# Designing a minibinder for an Alteromonas glutaredoxin domain

The target is a glutaredoxin domain-containing protein from an unclassified Alteromonas, possibly represented here by a single domain.

Target sequence: MLHIYGYKGCHYCELAQEFLTAKGLPYKYYDIKSPQQKDKLDFIKDQGFTSVPQVYLDDKHIGGYNDLYSAVMLGSISK

Starting binder sequence: MSAIERYIRRASISELRRLQRRLVRIHNRLHTLAAKYFGEGGYGTPALPPNSPVYLRRFRRMRRIRKRITRILDLIQERIEELEREQ

Co-folded model of the target and the binder:
């Protein structure tokens, strides 16, 4: 399961979601600026990241938008 | 049929894999440069307001380039799969 940590209005967060949707790859999206999802922001900060999007495949950190693109288009992530 | 499409039809699997890697590097370079200009990808302030006409026009251009590169990469993958079925 792919997990995207981002916030509303983040253009590369939107681009990552559009890309995965176009590829038919299911994902969950977490809005780290939502008060109801403070635990998601705390998680990202505890990992030491200061930027969005951050993408995980299950527990494996993939990286940001470029890292996701590379992983999908070069075949390390597939349906 | 474009020149790139003609190349894809006649290239070997190893040539196609090399082209895949090259196109992904081009995409990532372009998006890294765009992210610096827009200030997105980090928590930093965008270089331009997100709703400005200049910002939106440049973002739309980058989305078009991404879509074009992705289409070519999809054609490459389809061709590789076709060649692998013939083996």

All structures and binding effects below, however plausible, come from computation rather than measurement.

## 1. Leu56 to Gln

The starting design is the first parent, the design against which a candidate is compared. Its Leu56, in the third helix, only grazes target His11. With Gln there, predicted affinity is essentially unchanged, and the parent stays. Gln makes the same marginal contact, suggesting that the site has little need of a hydrophobic side chain.

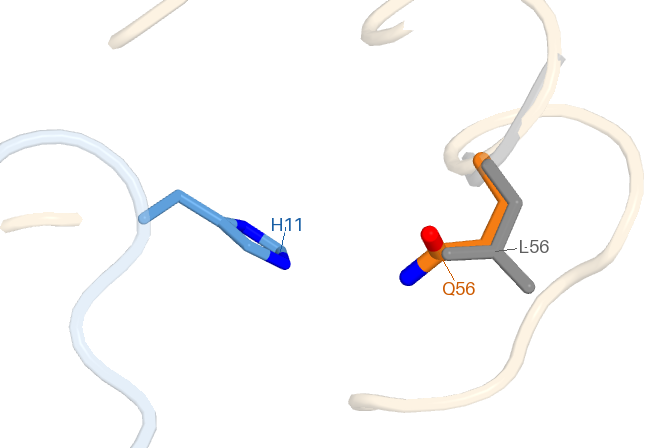
Binder Leu56 to Gln beside target His11, with the old side chain in gray, the new one in orange and target residues in blue. In every panel, a dashed line is a polar contact in that particular model; the text goes by what most predictions agree on, which may be fewer bonds.

## 2. Arg21 to Gln

Binder Arg21, in the second helix, lies just within reach of target Leu74. The mutation is computed to be neutral and is not kept. Gln is equally peripheral, so the positive charge probably contributes little here.

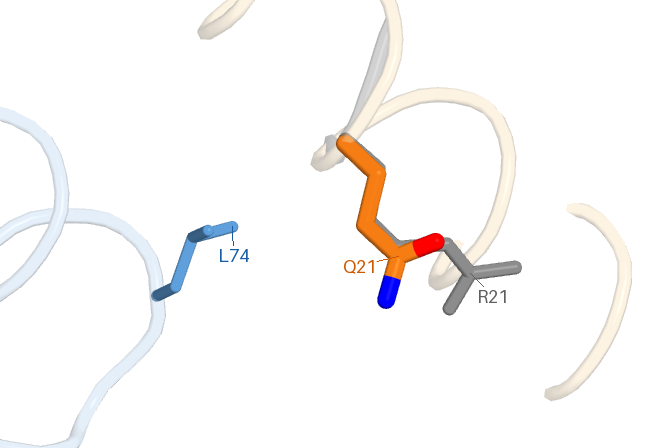
Binder Arg21 to Gln, with target Leu74.

## 3. Asn28 to Leu

Asn28, in the binder's second helix, rests against target Asn66 and hydrogen-bonds with it and with Ser70. The Leu candidate is a far poorer predicted binder and is dropped. Its placement on the target is too uncertain for new contacts to be described. Leu is similar in size but lacks the amide, so it may leave these polar target groups covered and without a partner.

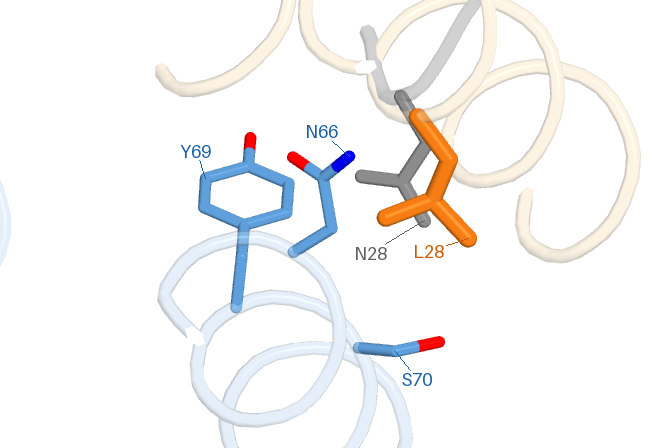
Binder Asn28 to Leu, with target Asn66, Tyr69 and Ser70.

## 4. Thr70 to Gln

In the third helix, binder Thr70 hydrogen-bonds to target Tyr69 and leans on Met73. The predicted effect of Gln is negative, so Thr remains. Gln keeps a bond to Tyr69 but trades Met73 for target Phe19. The compact Thr, offering both a hydroxyl and a methyl group, may fit this partly nonpolar site better than a long, flexible amide.

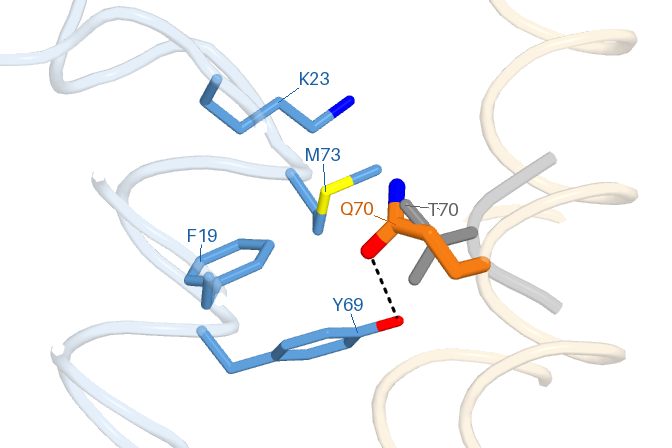
Binder Thr70 to Gln, with target Phe19, Lys23, Tyr69 and Met73.

## 5. Ile69 to Val

The binder's Ile69, also in the third helix, brushes the target's Tyr69. Shortening it to Val leaves the candidate level by the score, and the parent is retained. Val touches the tyrosine just as lightly, so the missing carbon seems to matter little.

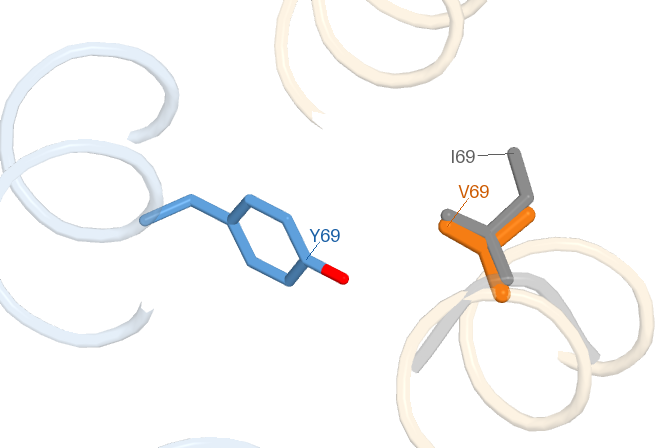
Binder Ile69 to Val, with target Tyr69.

## 6. Ile69 to Phe

The same binder residue, with its faint contact to target Tyr69, now becomes aromatic. Predicted affinity is higher, and this candidate becomes the parent. Phe itself still only skims the tyrosine, but the backbone of neighboring binder Thr70 gains a hydrogen bond to it, while the binder's loop loses contacts with target Tyr12 and Ser51. The larger ring may act indirectly, by adjusting how the helix sits.

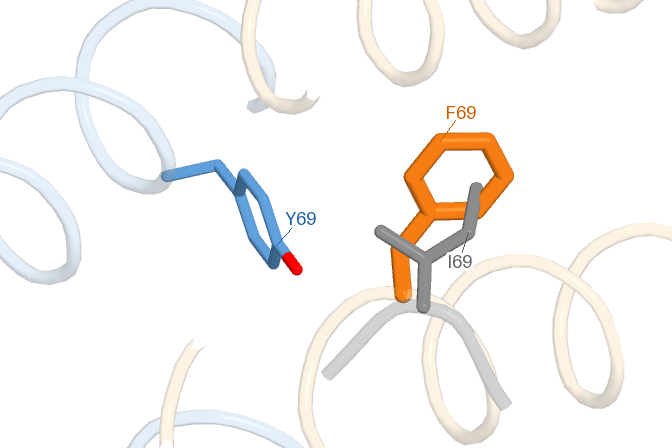
Binder Ile69 to Phe, with target Tyr69.

## 7. Phe69 to Leu and Leu73 to Tyr

Both mutations fall in the binder's third helix, where Phe69 grazes target Tyr69 and Leu73 nestles against Tyr69 and Met73. The pair is computed to be strongly unfavorable and is discarded.

Binder Tyr73 keeps the Met73 contact and bonds to its backbone, but loses target Tyr69. Farther away, binder Asn28, His31 and Glu40 all lose hydrogen bonds. That spread suggests a shifted binder, although the two mutations cannot be separated.

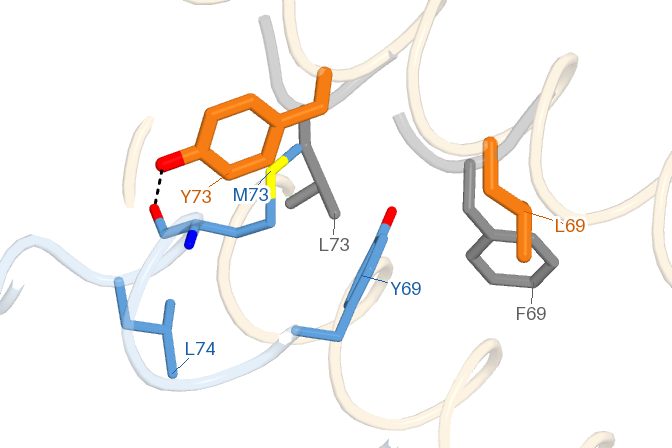
Binder Leu73 to Tyr and Phe69 to Leu, with target Tyr69, Met73 and Leu74.

## 8. Tyr37 to Lys

Tyr37, near the end of the binder's second helix, has no lasting contact with the target. The Lys candidate is superior by the score and takes over as parent. Lys does not engage the target either, and the only addition is binder Pro50 meeting target Lys8. An effect on the nearby loop is possible, but the contacts do not explain the gain.

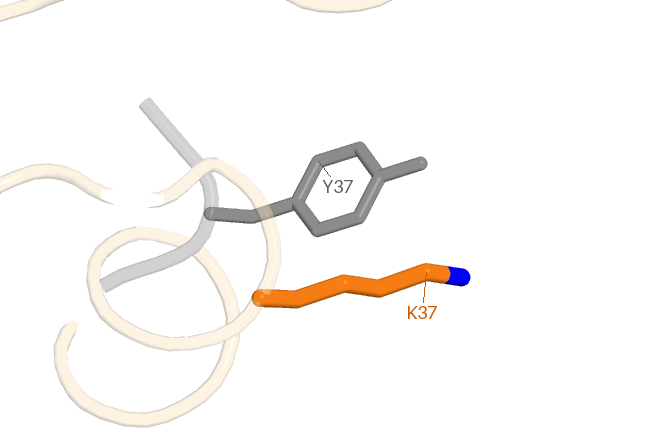
Binder Tyr37 to Lys, with no target residue close enough to be drawn.

## 9. Ala47 to Asp

Ala47 sits in the loop between the binder's second and third helices, without a consistent target partner. Asp makes no clear difference to predicted affinity and is not carried forward. It does form a salt bridge with target Lys33, but such a pair, if exposed, may barely repay the cost of displacing water from its charges.

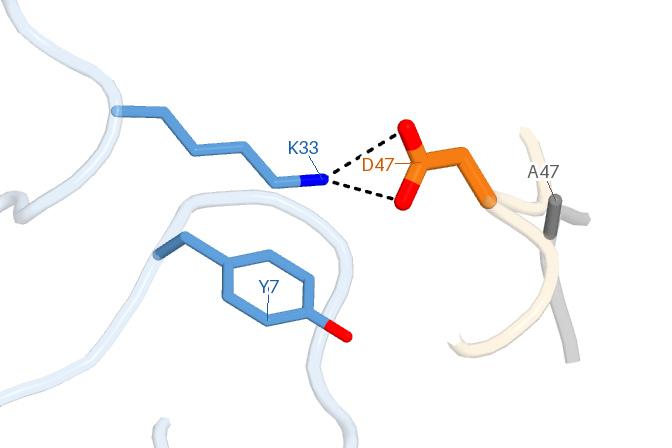
Binder Ala47 to Asp, with target Tyr7 and Lys33.

## 10. Val24 to Ile and Phe38 to Ile

In the binder's second helix, Val24 lies against target Tyr69, Ser70 and Leu74, while Phe38 has no regular contact. The candidate is a better predicted binder, and both mutations pass into the new parent.

Ile24 exchanges target Tyr69 for Met73, and Ile38 reaches target His11. Binder Gln20 also meets target Leu74, and binder Glu40 gains a hydrogen bond to the backbone of target Tyr12. Closer nonpolar fitting at either end of the helix could account for the gain, but neither mutation is tested alone.

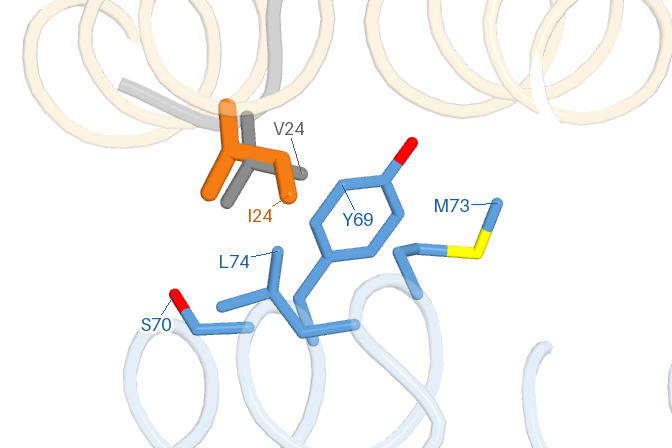
Binder Val24 to Ile, with target Tyr69, Ser70, Met73 and Leu74.

## 11. His31 to Ile and Phe59 to Tyr

Binder His31, in the second helix, sits against target Tyr12 and Tyr65 and hydrogen-bonds with Tyr12. Binder Phe59, in the third, covers target His11, Glu14, Leu15 and Glu18. Together the mutations give lower predicted affinity, and the parent stands.

Tyr59 adds hydrogen bonds to Glu18 and the Glu14 backbone. Ile31 still touches both tyrosines but no longer bonds to Tyr12, and binder Glu40 loses its bond to that residue too. The losses around Tyr12 may outweigh the additions, though either mutation could be responsible.

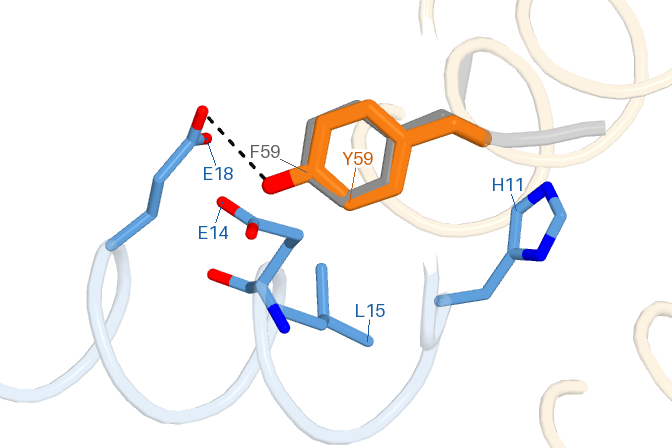
Binder Phe59 to Tyr, with target His11, Glu14, Leu15 and Glu18.

## 12. Arg66 to Tyr and Leu73 to Val

Along the binder's third helix, Arg66 lies across target Leu15 and Phe19 and forms a salt bridge with Glu18, while Leu73 contacts target Tyr69 and Met73. The predicted effect is strongly negative, and neither mutation is kept.

Tyr66 gives up the salt bridge and Phe19, bonding instead to target Tyr12, and Val73 no longer reaches Tyr69. Binder His27 and His31 lose their hydrogen bonds to target Tyr65 and Tyr12. The new ring may disrupt this polar network, but the smaller residue at 73 could also contribute.

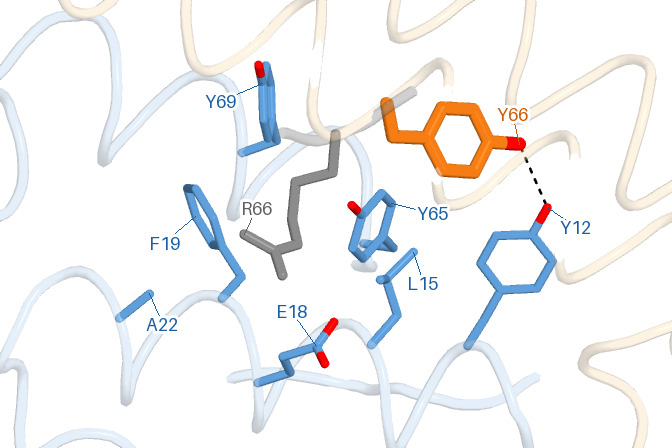
Binder Arg66 to Tyr, with target Tyr12, Leu15, Glu18, Phe19, Ala22, Tyr65 and Tyr69.

## 13. Glu40 to Arg

From the binder's loop, Glu40 tucks against target Cys10 and His11, hydrogen-bonding to the His11 side chain and the backbone of His11 and Tyr12. Reversing its charge is computed to be unfavorable, so Glu stays.

Arg finds no stable contact, and binder Gly41 and Thr45 lose bonds to target Val52 and Lys33. At the start of a helix, as here on the target, free backbone NH groups welcome a carboxylate, a role Arg is unlikely to fill.

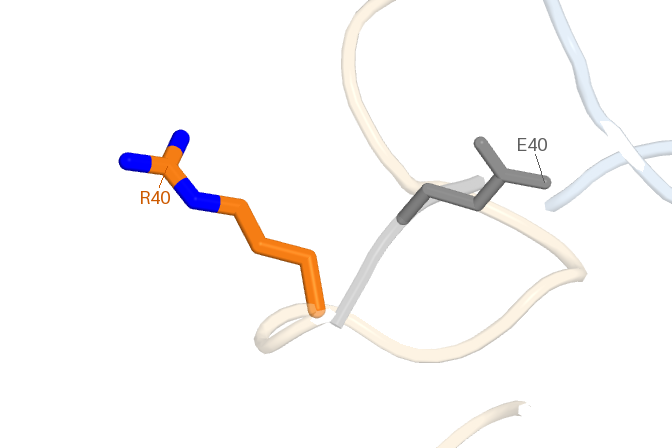
Binder Glu40 to Arg, with the old binder laid onto the new pose and no target residue near enough to be drawn.

## 14. Pro46 to Tyr

Pro46, further along the binder's loop, makes glancing contact with target Lys33. Predicted affinity is about the same with Tyr, and the parent is unchanged. The ring settles on no target residue, suggesting that this position is peripheral.

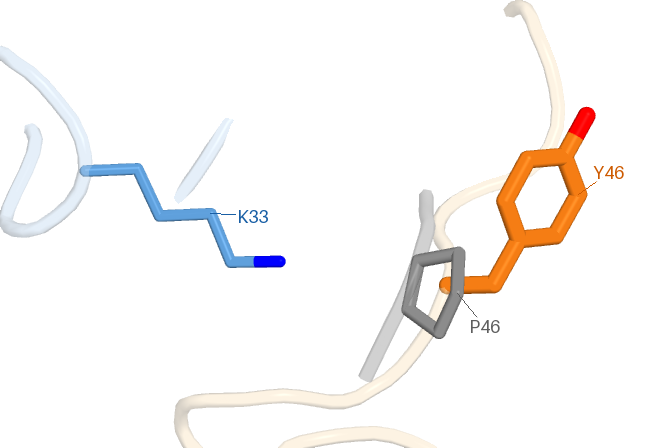
Binder Pro46 to Tyr, with target Lys33.

## 15. Phe59 to Leu

Binder Phe59 spans target His11, Glu14, Leu15 and Glu18. The Leu candidate is comparable by the score and is not adopted. Leu retains only the Glu14 contact, so the broad reach of the ring appears dispensable. This hints that position 59 is tolerant and that His31 mattered more in candidate 11, without settling the point.

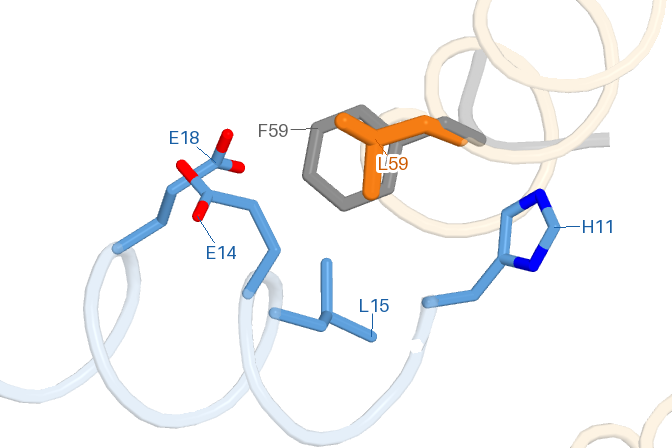
Binder Phe59 to Leu, with target His11, Glu14, Leu15 and Glu18.

## 16. Arg58 to His and Leu73 to Tyr

In the third helix, binder Arg58 touches target His11, and binder Leu73 rests on target Tyr69 and Met73. This candidate is a poorer predicted binder and is set aside.

His58 preserves the His11 contact, while Tyr73 again bonds to the Met73 backbone and loses Tyr69. Every replacement of Leu73, larger or smaller, forfeits that contact in a candidate inferior by the score. Leu probably fits best, although it is never mutated alone.

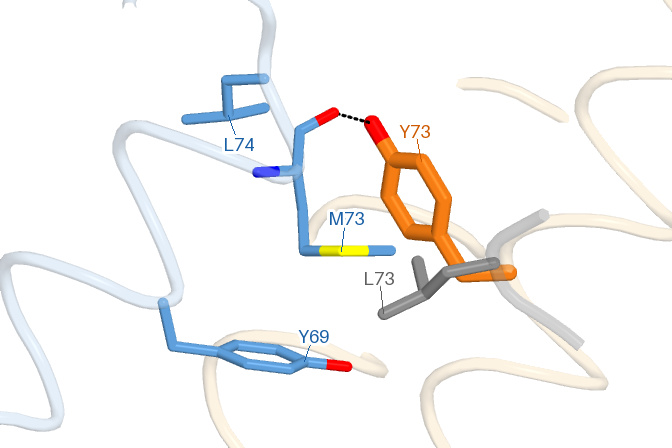
Binder Leu73 to Tyr, with target Tyr69, Met73 and Leu74.

## 17. Glu40 to Pro

This mutation returns to binder Glu40, which hydrogen-bonds with target His11 and Tyr12 beside Cys10. With Pro, predicted affinity is lower, and the parent is kept. Pro holds no persistent contact, and binder Gly41 and Tyr55 lose bonds to target Tyr7 and His11. As with Arg, the missing carboxylate is a likely cause, and Pro may also constrain the loop.

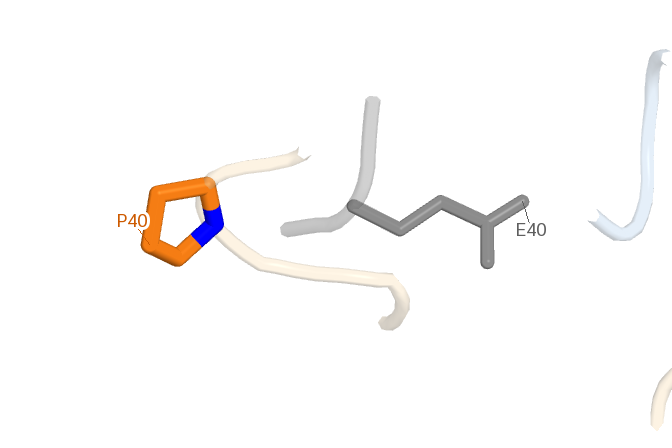
Binder Glu40 to Pro, with the old binder laid onto the new pose and no target residue within drawing range.

## 18. Glu40 to Asp and Gly42 to Ser

Both sites are in the binder's loop: Glu40 bonds with target His11 and Tyr12, and Gly42 lightly touches target Tyr7, Thr50 and Ser51. The combination is inferior by the score and is not retained.

Asp keeps the bonds to the target backbone but loses the one to the His11 side chain. The backbone of Ser42 bonds to Tyr7 in place of binder Gly41. Charge alone may be insufficient without the reach of Glu, or Ser may hinder a turn that suits Gly.

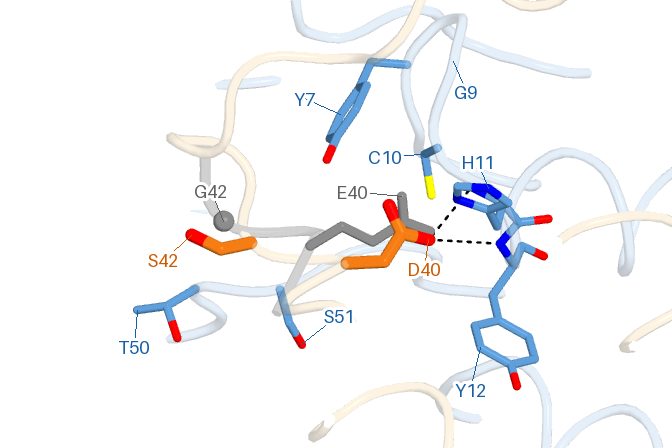
Binder Glu40 to Asp and Gly42 to Ser, with target Tyr7, Gly9, Cys10, His11, Tyr12, Thr50 and Ser51.

## 19. Ile24 to Tyr and Pro50 to Asp

Binder Ile24 fits against target Ser70, Met73 and Leu74, while Pro50, in the loop, just reaches target Lys8. Predicted affinity is much lower for the pair, so the parent remains.

Asp50 forms a salt bridge with Lys8, and Tyr24 swaps Ser70 for target Tyr69. Nearby, binder His27 and Asn28 lose hydrogen bonds to target Tyr65 and Ser70. The bulky ring may wedge the helix away, though removing Pro50 could play a part.

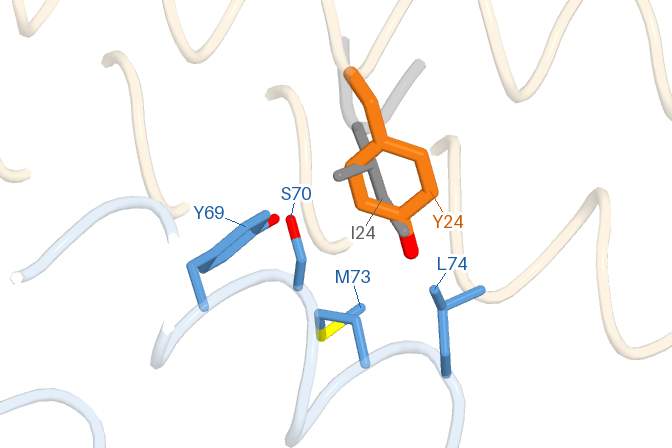
Binder Ile24 to Tyr, with target Tyr69, Ser70, Met73 and Leu74.

## The final design

Candidate 10 is the best overall, carrying Val24 to Ile, Tyr37 to Lys, Phe38 to Ile and Ile69 to Phe. It is a far better predicted binder than the starting design, and its interface is modelled with confidence.

Final binder sequence: MSAIERYIRRASISELRRLQRRLIRIHNRLHTLAAKKIGEGGYGTPALPPNSPVYLRRFRRMRRIRKRFTRILDLIQERIEELEREQ

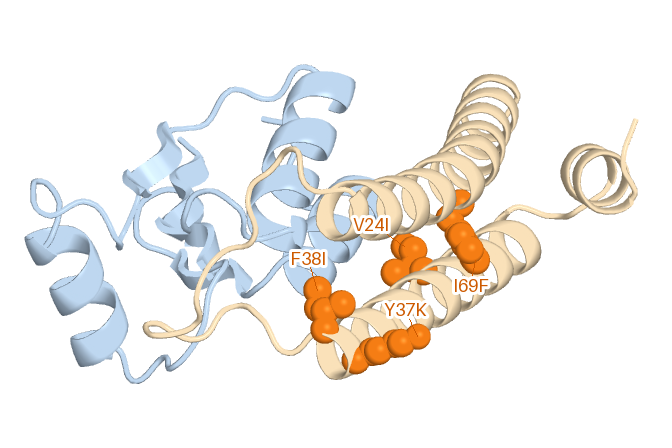
The final complex, with the target in pale blue, the binder in pale orange and the side chains that differ from the start as orange spheres.

## What this target wants from a binder

The predictions favor two helices and a connecting loop that combine well-placed polar groups with moderately sized hydrophobic ones. The clearest preferences are binder Asn28, whose amide suits target Asn66 and Ser70, and binder Glu40, whose carboxylate meets target His11 and Tyr12. Binder Thr70 is preferred to Gln beside target Tyr69 and Met73.

Paired mutations give less certain support to binder His31 at target Tyr12, binder Arg66 at target Glu18, and aliphatic side chains at binder positions 24, 38 and 73. Binder Phe69 and Lys37 are favored too, apparently indirectly. Binder His27 and Tyr43 make extensive modelled contacts but are untested.

The predictions argue against removing the polar groups at binder positions 28 and 40 and, more tentatively, against Tyr at 24, 66 or 73. Binder positions 21, 46, 47, 56 and 59 each accept a substitution with little computed effect. An added salt bridge or hydrogen bond is no assurance of higher predicted affinity, particularly when the existing bonds to target Tyr12, Tyr65 or Ser70 are lost.